A minibinder against the flagellar protein FliL

The starting design was an 81-residue minibinder that laid two helices against FliL from Chromobacteriaceae, with the second helix making most of the contacts.

Target: MQQKPKKKHEGPPIFEKMDTFVVNLAGNDGSLLQIDMQAELGDEEAKKKFADYAPKVRSAVILLLSSKTAAEVSTAEGKVKLKAQVKQIINEAMDAGEEPVVESVLFTSFIIQKQ

Starting design: HIYERIIARLSRRIRAYYRRLRAILAEIARIYAKGQPLSPADEARTNSLYLRLARVDDRIYFLRRLRRRYYRLLEEAEAAA

Predicted complex (target, then binder):
Amino acid sequence: MQQKPKKKHEGPPIFEKMDTFVVNLAGNDGSLLQIDMQAELGDEEAKKKFADYAPKVRSAVILLLSSKTAAEVSTAEGKVKLKAQVKQIINEAMDAGEEPVVESVLFTSFIIQKQ
Amino acid sequence: HIYERIIARLSRRIRAYYRRLRAILAEIARIYAKGQPLSPADEARTNSLYLRLARVDDRIYFLRRLRRRYYRLLEEAEAAA
């Protein structure tokens, strides 16, 4: 059965806020990372897929964040690296295929709290 | 239909850049699989790879925005017909 491809109707970008992440960082020093982020999606189809995969996405991001030390993520360079890794982990969790579904990730709050 | 050919060409470029992006991430993952802490040489290499990753990612983002513009132009042309 052949399905005619639908022409993508590109409106303005959609930003989806994710519930706050609070994770214990690696390094056994009691550091906590509290991070708020948003995913940029290109259309309603991407938004539906993001919603459908939300538990997998959240699990993958928690595991990634928990693998980082405070030192790794404290610098501007470390945050650039982390953003790239979060974006890729989300797209992998969503089984994005040949193109990313999540087009960018925005960190809107980034707090490291030492205990 | 001219817009359709442009869109197809942009899509091929986007897929090629995304394959490159995934290859860069796979190399970074192989370096970290050796264990931590990274040697100074491996740390320098991952820093270089992340800079390249950022440039590739910016190109993908730009190409997707450009392709969106051509999708809008195609839609407008079809609505006018």

The binder covered the target helix running from Lys81 to Gln88, an acidic loop at Glu98 and Glu99, and strand residues Glu40 and Glu103, and reached the N-terminal loop around His9. All structures and binding effects described here were computed, and none was measured. Each candidate was made from the best design so far, its parent. Substitutions are always in the binder, and the residues they touch belong to FliL.

The first candidate combined Arg22→Met in helix 1 with Tyr61→Leu in helix 2. Arg22 had hydrogen-bonded to the Gly97 backbone, while Tyr61 lay against Glu40 and hydrogen-bonded to it. Predicted affinity fell, and no reliable binding mode emerged. Neither new side chain can donate a hydrogen bond, which may explain the loss.

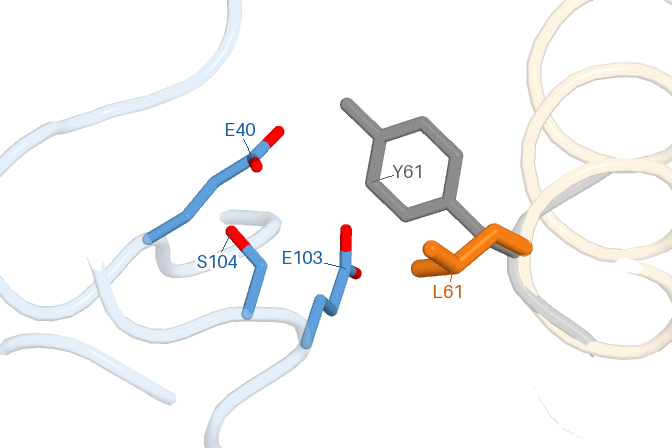
Tyr61→Leu on the parent's pose near Glu40, Glu103 and Ser104, with the old side chain gray, the new orange and target residues blue. In every panel, a dashed line is a polar contact in that particular model; a bond that most other predictions lack is treated as absent in the text.

Next came Tyr50→Trp and Asp57→Ser, both in helix 2. Tyr50 had rested on Lys81 and Gln85, hydrogen-bonding to the latter, and Asp57 had formed a salt bridge with Lys87. Predicted affinity rose sharply, making this the new parent. The binder shifted: Trp50 spanned Lys81, Gln85 and Gln88, Ser57 hydrogen-bonded to Lys87, and Leu51 reached Lys81, although Leu53, Arg64 and Arg67 lost contacts. The broader indole probably covered more of the target helix, but its effect was not isolated.

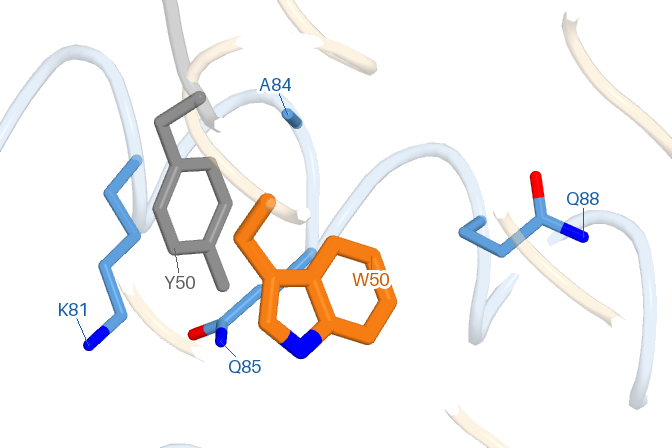
Tyr50→Trp beside Lys81, Ala84, Gln85 and Gln88.

Trp50→His and Tyr61→Gln altered both the ring on that helix and the ring lying across Glu40, Glu103 and Ser104. The pair was predicted to destabilize the complex severely, and no convincing pose remained. Both replacements offer less flat surface for packing.

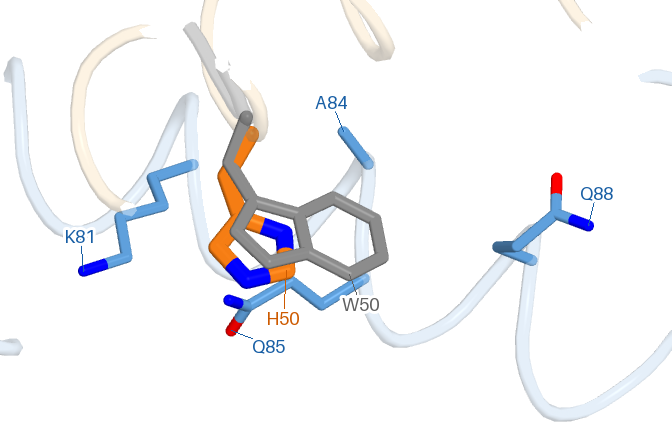
Trp50→His on the parent's pose, with Lys81, Ala84, Gln85 and Gln88.

Arg22→Tyr changed a residue now only grazing Glu98, while Trp50→Phe changed the indole over Lys81, Gln85 and Gln88. Predicted affinity was far lower, with no dependable placement. Since Arg22 had touched so little, I suspect the smaller ring at 50.

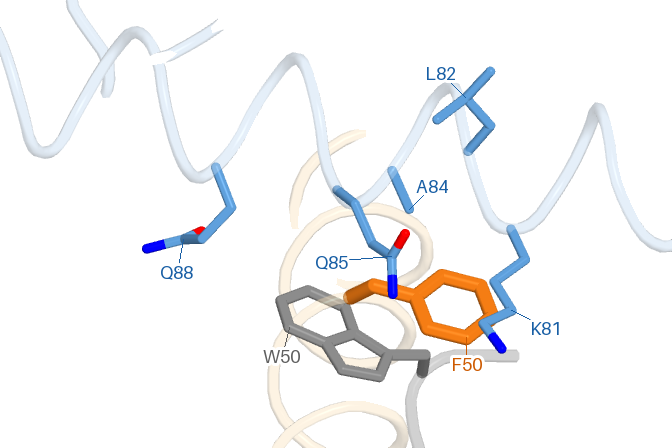
Trp50→Phe on the parent's pose, with Lys81, Leu82, Ala84, Gln85 and Gln88.

In helix 2, Leu53→Asn and Arg64→Tyr replaced a marginal contact with Ala84 and a salt bridge to Glu103. This was expected to hurt badly, and the binder found no settled position. Asparagine is a poor helix former, and a rigid tyrosine may have fitted awkwardly among the glutamates.

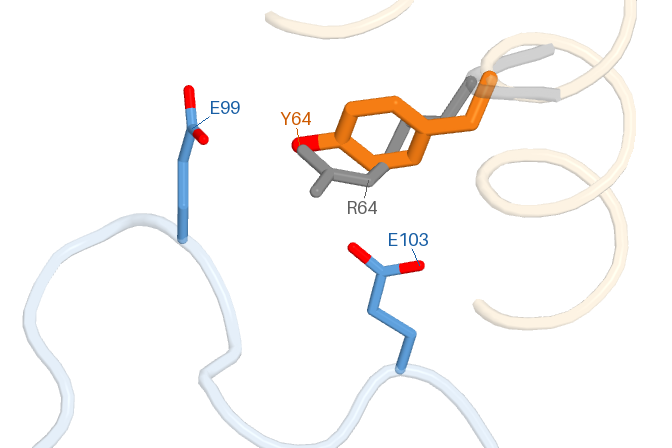
Arg64→Tyr on the parent's pose, near Glu99 and Glu103.

Farther along that helix came Arg68→Asn and Leu74→Tyr. Arg68 had bridged Glu10 and Glu103, whereas Leu74 had no consistent partner. Predicted affinity dropped. Asn68 merely brushed His9 and Tyr74 rested on Pro5, apparently a poor exchange for two salt bridges.

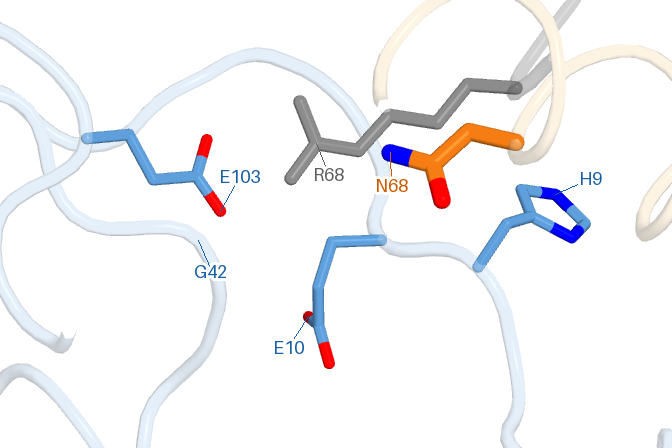
Arg68→Asn with His9, Glu10, Gly42 and Glu103.

Ser57→Glu and Glu75→Pro involved the hydrogen bond to Lys87 and, near the end of helix 2, a faint contact with His9. Predicted affinity fell steeply, leaving no trustworthy pose. Proline could have disrupted the helix, or glutamate could have been too long for the space beside Lys87.

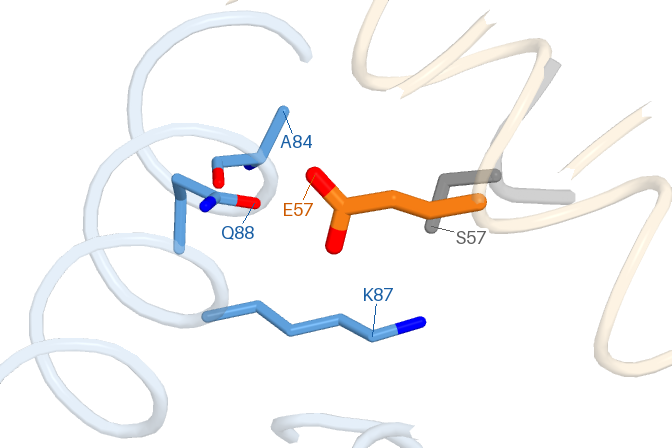
Ser57→Glu on the parent's pose, near Ala84, Lys87 and Gln88.

Another candidate paired Tyr18→Arg in helix 1 with Ser57→Asp. Tyr18 had leaned on Pro100, and Ser57 had hydrogen-bonded to Lys87. These substitutions were predicted to stabilize the complex, and both were carried forward. Arg18 hydrogen-bonded to the Glu98 backbone, and Asp57 regained its salt bridge with Lys87. Arg22 also paired with Glu98, and Trp50 added Ala84. Both new charges complemented their surroundings, the likely source of the gain. Serine had evidently not been needed alongside Trp50.

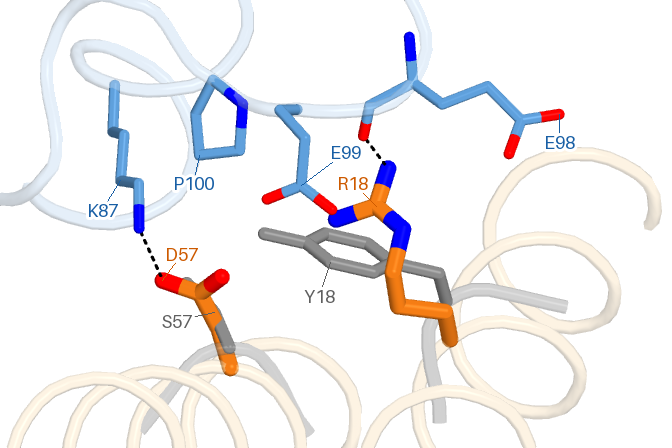
Tyr18→Arg and Ser57→Asp with Lys87, Glu98, Glu99 and Pro100.

Leu25→Asp and Tyr61→Glu changed a helix 1 contact with Gln88 and the ring over Glu40, Glu103 and Ser104. Predicted affinity was much lower, and the pose became indeterminate. Both traded packing surface for negative charge, and Glu61 would presumably have been repelled by the target's glutamates.

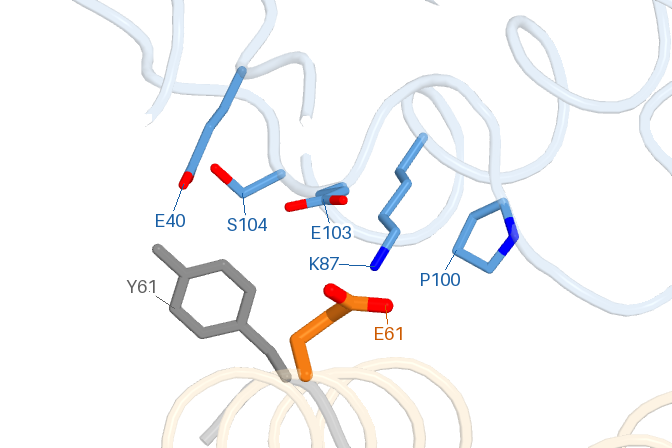
Tyr61→Glu on the parent's pose, with Glu40, Lys87, Pro100, Glu103 and Ser104.

Leu25→Met was then tried with Leu51→Thr. Leu25 touched Gln88, and Leu51, in helix 2, lay against Glu77, Val80 and Lys81. The combination was expected to hurt greatly and gave no credible pose. Methionine is the milder change, so the short, polar threonine seems the likelier cause.

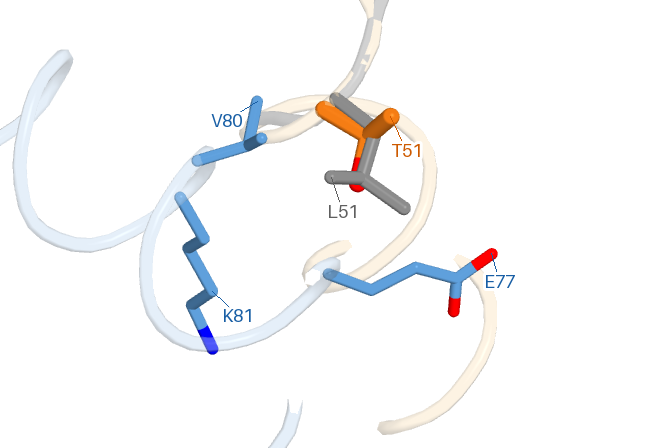
Leu51→Thr on the parent's pose, beside Glu77, Val80 and Lys81.

Asp57→Asn and Tyr61→Glu addressed the Lys87 salt bridge and the Glu40 hydrogen bond together. Predicted affinity plunged, with no well-defined complex. Neutralizing a complementary charge while placing an acid among acids probably weakened both sites.

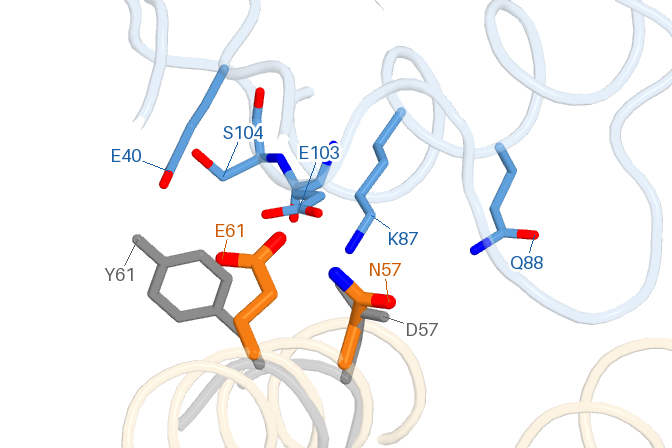
Tyr61→Glu and Asp57→Asn on the parent's pose, with Glu40, Lys87, Gln88, Glu103 and Ser104.

Arg22→Gly and Arg64→Thr replaced an arginine in each helix. Arg22 had paired with Glu98, while Arg64 bridged Glu99 and Glu103 and touched Pro100. Predicted affinity rose, and this became the parent. Neither new residue kept a steady contact, but Arg18 now lay along Glu99 in a salt bridge. The contacts do not fully explain the gain, though thinning the crowd of arginines may have let Arg18 settle.

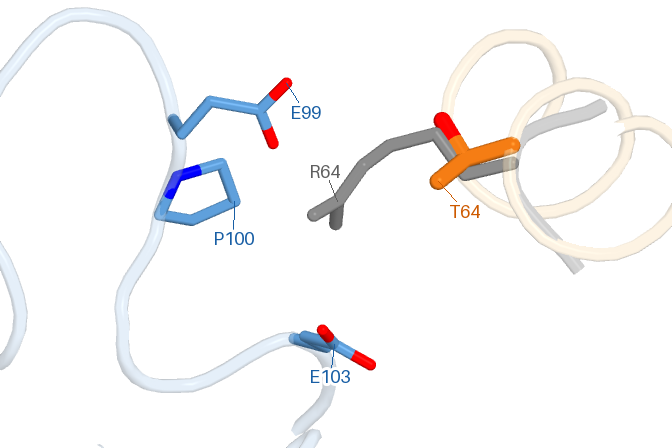
Arg64→Thr near Glu99, Pro100 and Glu103.

Leu51→Asn came with Glu75→Lys. Leu51 had covered Glu77 and Val80, and Glu75 sat close to the like-charged Glu10. The predicted complex was strongly destabilized. Asn51 hydrogen-bonded to Glu77 but left Val80, and Lys75 only skimmed Lys7 and Glu10. Asn47 gained a hydrogen bond to Lys81, while Arg65 lost its bridge to Glu103. The new polar bonds seemingly could not replace leucine's hydrophobic contact.

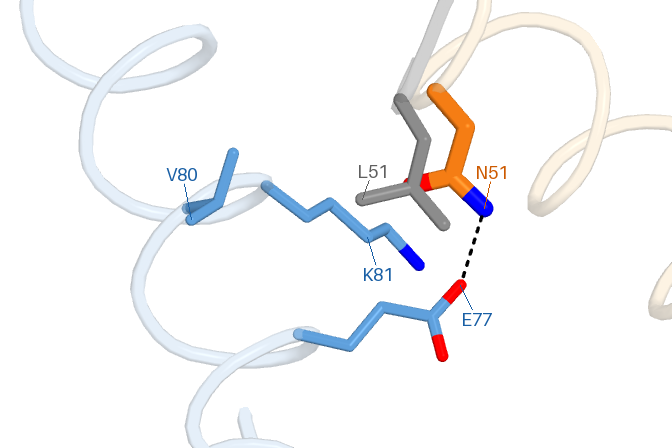
Leu51→Asn beside Glu77, Val80 and Lys81.

Arg68→Thr and Glu75→Arg changed the residue touching His9 and bridging Glu103, along with the acid near Glu10. Predicted affinity was lower. Arg75 did pair with Glu10, and Arg65 gained contacts with His9, but Thr68 hardly reached Lys8 and His9. A salt bridge to the strand may be worth more than one to the N-terminal loop.

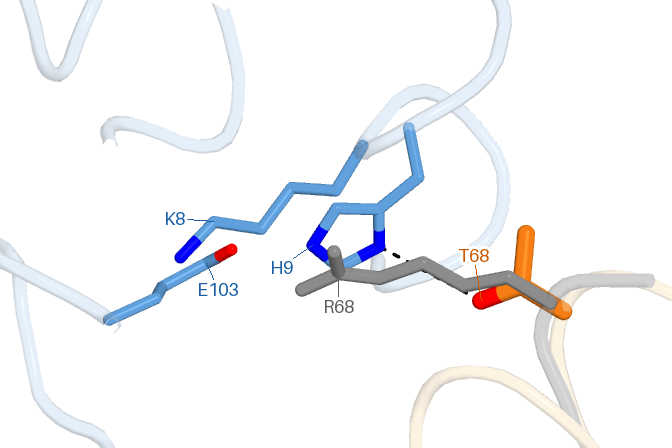
Arg68→Thr with Lys8, His9 and Glu103.

Leu53→Ile and Glu75→Ser altered light contacts with Ala84 and Gln88, and again the charge facing Glu10. Predicted affinity declined. Ile53 just brushed Ala84, and Ser75 grazed Lys8. Leu51 slipped off Val80 and binder Glu43 approached target Glu72, which may have outweighed any relief near Glu10.

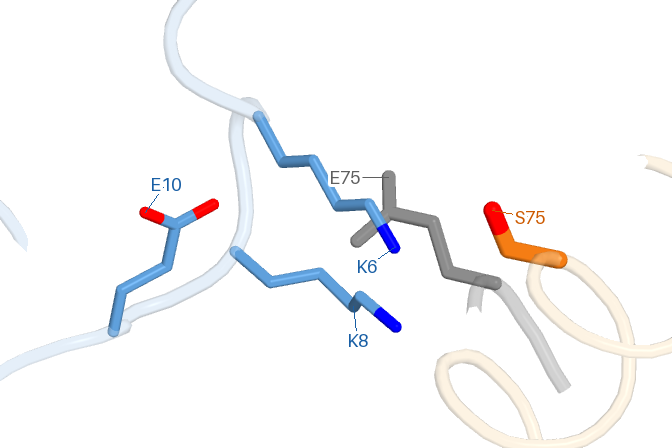
Glu75→Ser near Lys6, Lys8 and Glu10.

Trp50→Phe and Tyr61→Gln revisited the rings over the Lys81 to Gln88 stretch and over Glu40, Glu103 and Ser104. The pair was expected to hurt heavily, and the binder could not be placed with confidence. Reduced packing at both sites is the plausible reason.

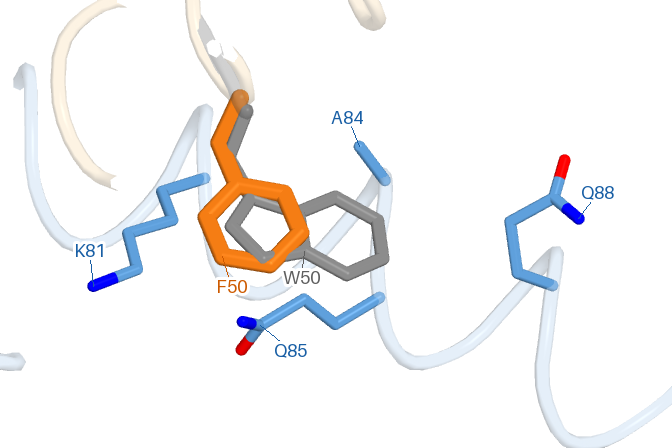
Trp50→Phe on the parent's pose, beside Lys81, Ala84, Gln85 and Gln88.

Arg18→Tyr and Trp50→Phe changed the salt bridge to Glu99 and the indole on the target helix. Predicted affinity fell a long way, again without a reliable pose. Tyrosine cannot offset the loop's charge, and phenylalanine probably covered too little of the helix.

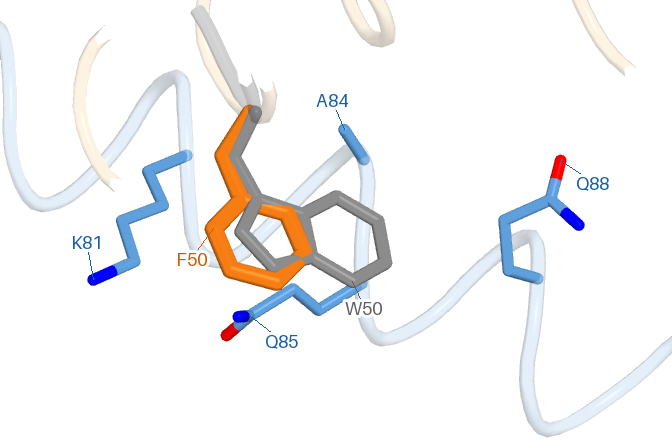
Trp50→Phe overlaid on the parent's pose, with Lys81, Ala84, Gln85 and Gln88.

The best design overall carried Tyr18→Arg, Arg22→Gly, Tyr50→Trp and Arg64→Thr. Its interface was modelled with confidence, and its predicted affinity was far higher than that of the start.

Final design: HIYERIIARLSRRIRAYRRRLGAILAEIARIYAKGQPLSPADEARTNSLWLRLARVDDRIYFLTRLRRRYYRLLEEAEAAA

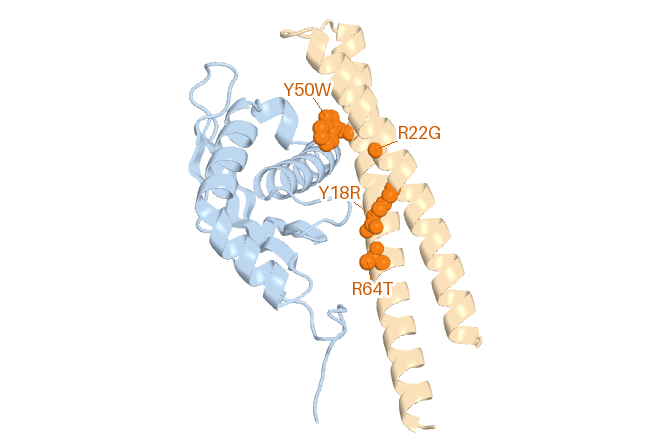
The final complex, with the target pale blue, the binder pale orange and side chains differing from the start as orange spheres.

Because substitutions came in pairs, the lesson at each position is an inference. On FliL's helix, the predictions favor a broad tryptophan at binder position 50, leucine at 51 against Val80, leucine at 25 against Gln88, and aspartate at 57 facing Lys87, where serine was also tolerated. On the acidic loop and strands, they favor Tyr61 over Glu40, Glu103 and Ser104, with Arg18 meeting Glu99, Arg65 meeting Glu40 and Glu103, and Arg68 meeting Glu103. Not every salt bridge seemed useful: small residues sufficed at 22 and 64, and no candidate that replaced Glu75 improved on its parent. The predictions argue against smaller rings at 50, polar residues at 51, shortening Arg68, and giving up the tyrosine at 61, particularly for an acid.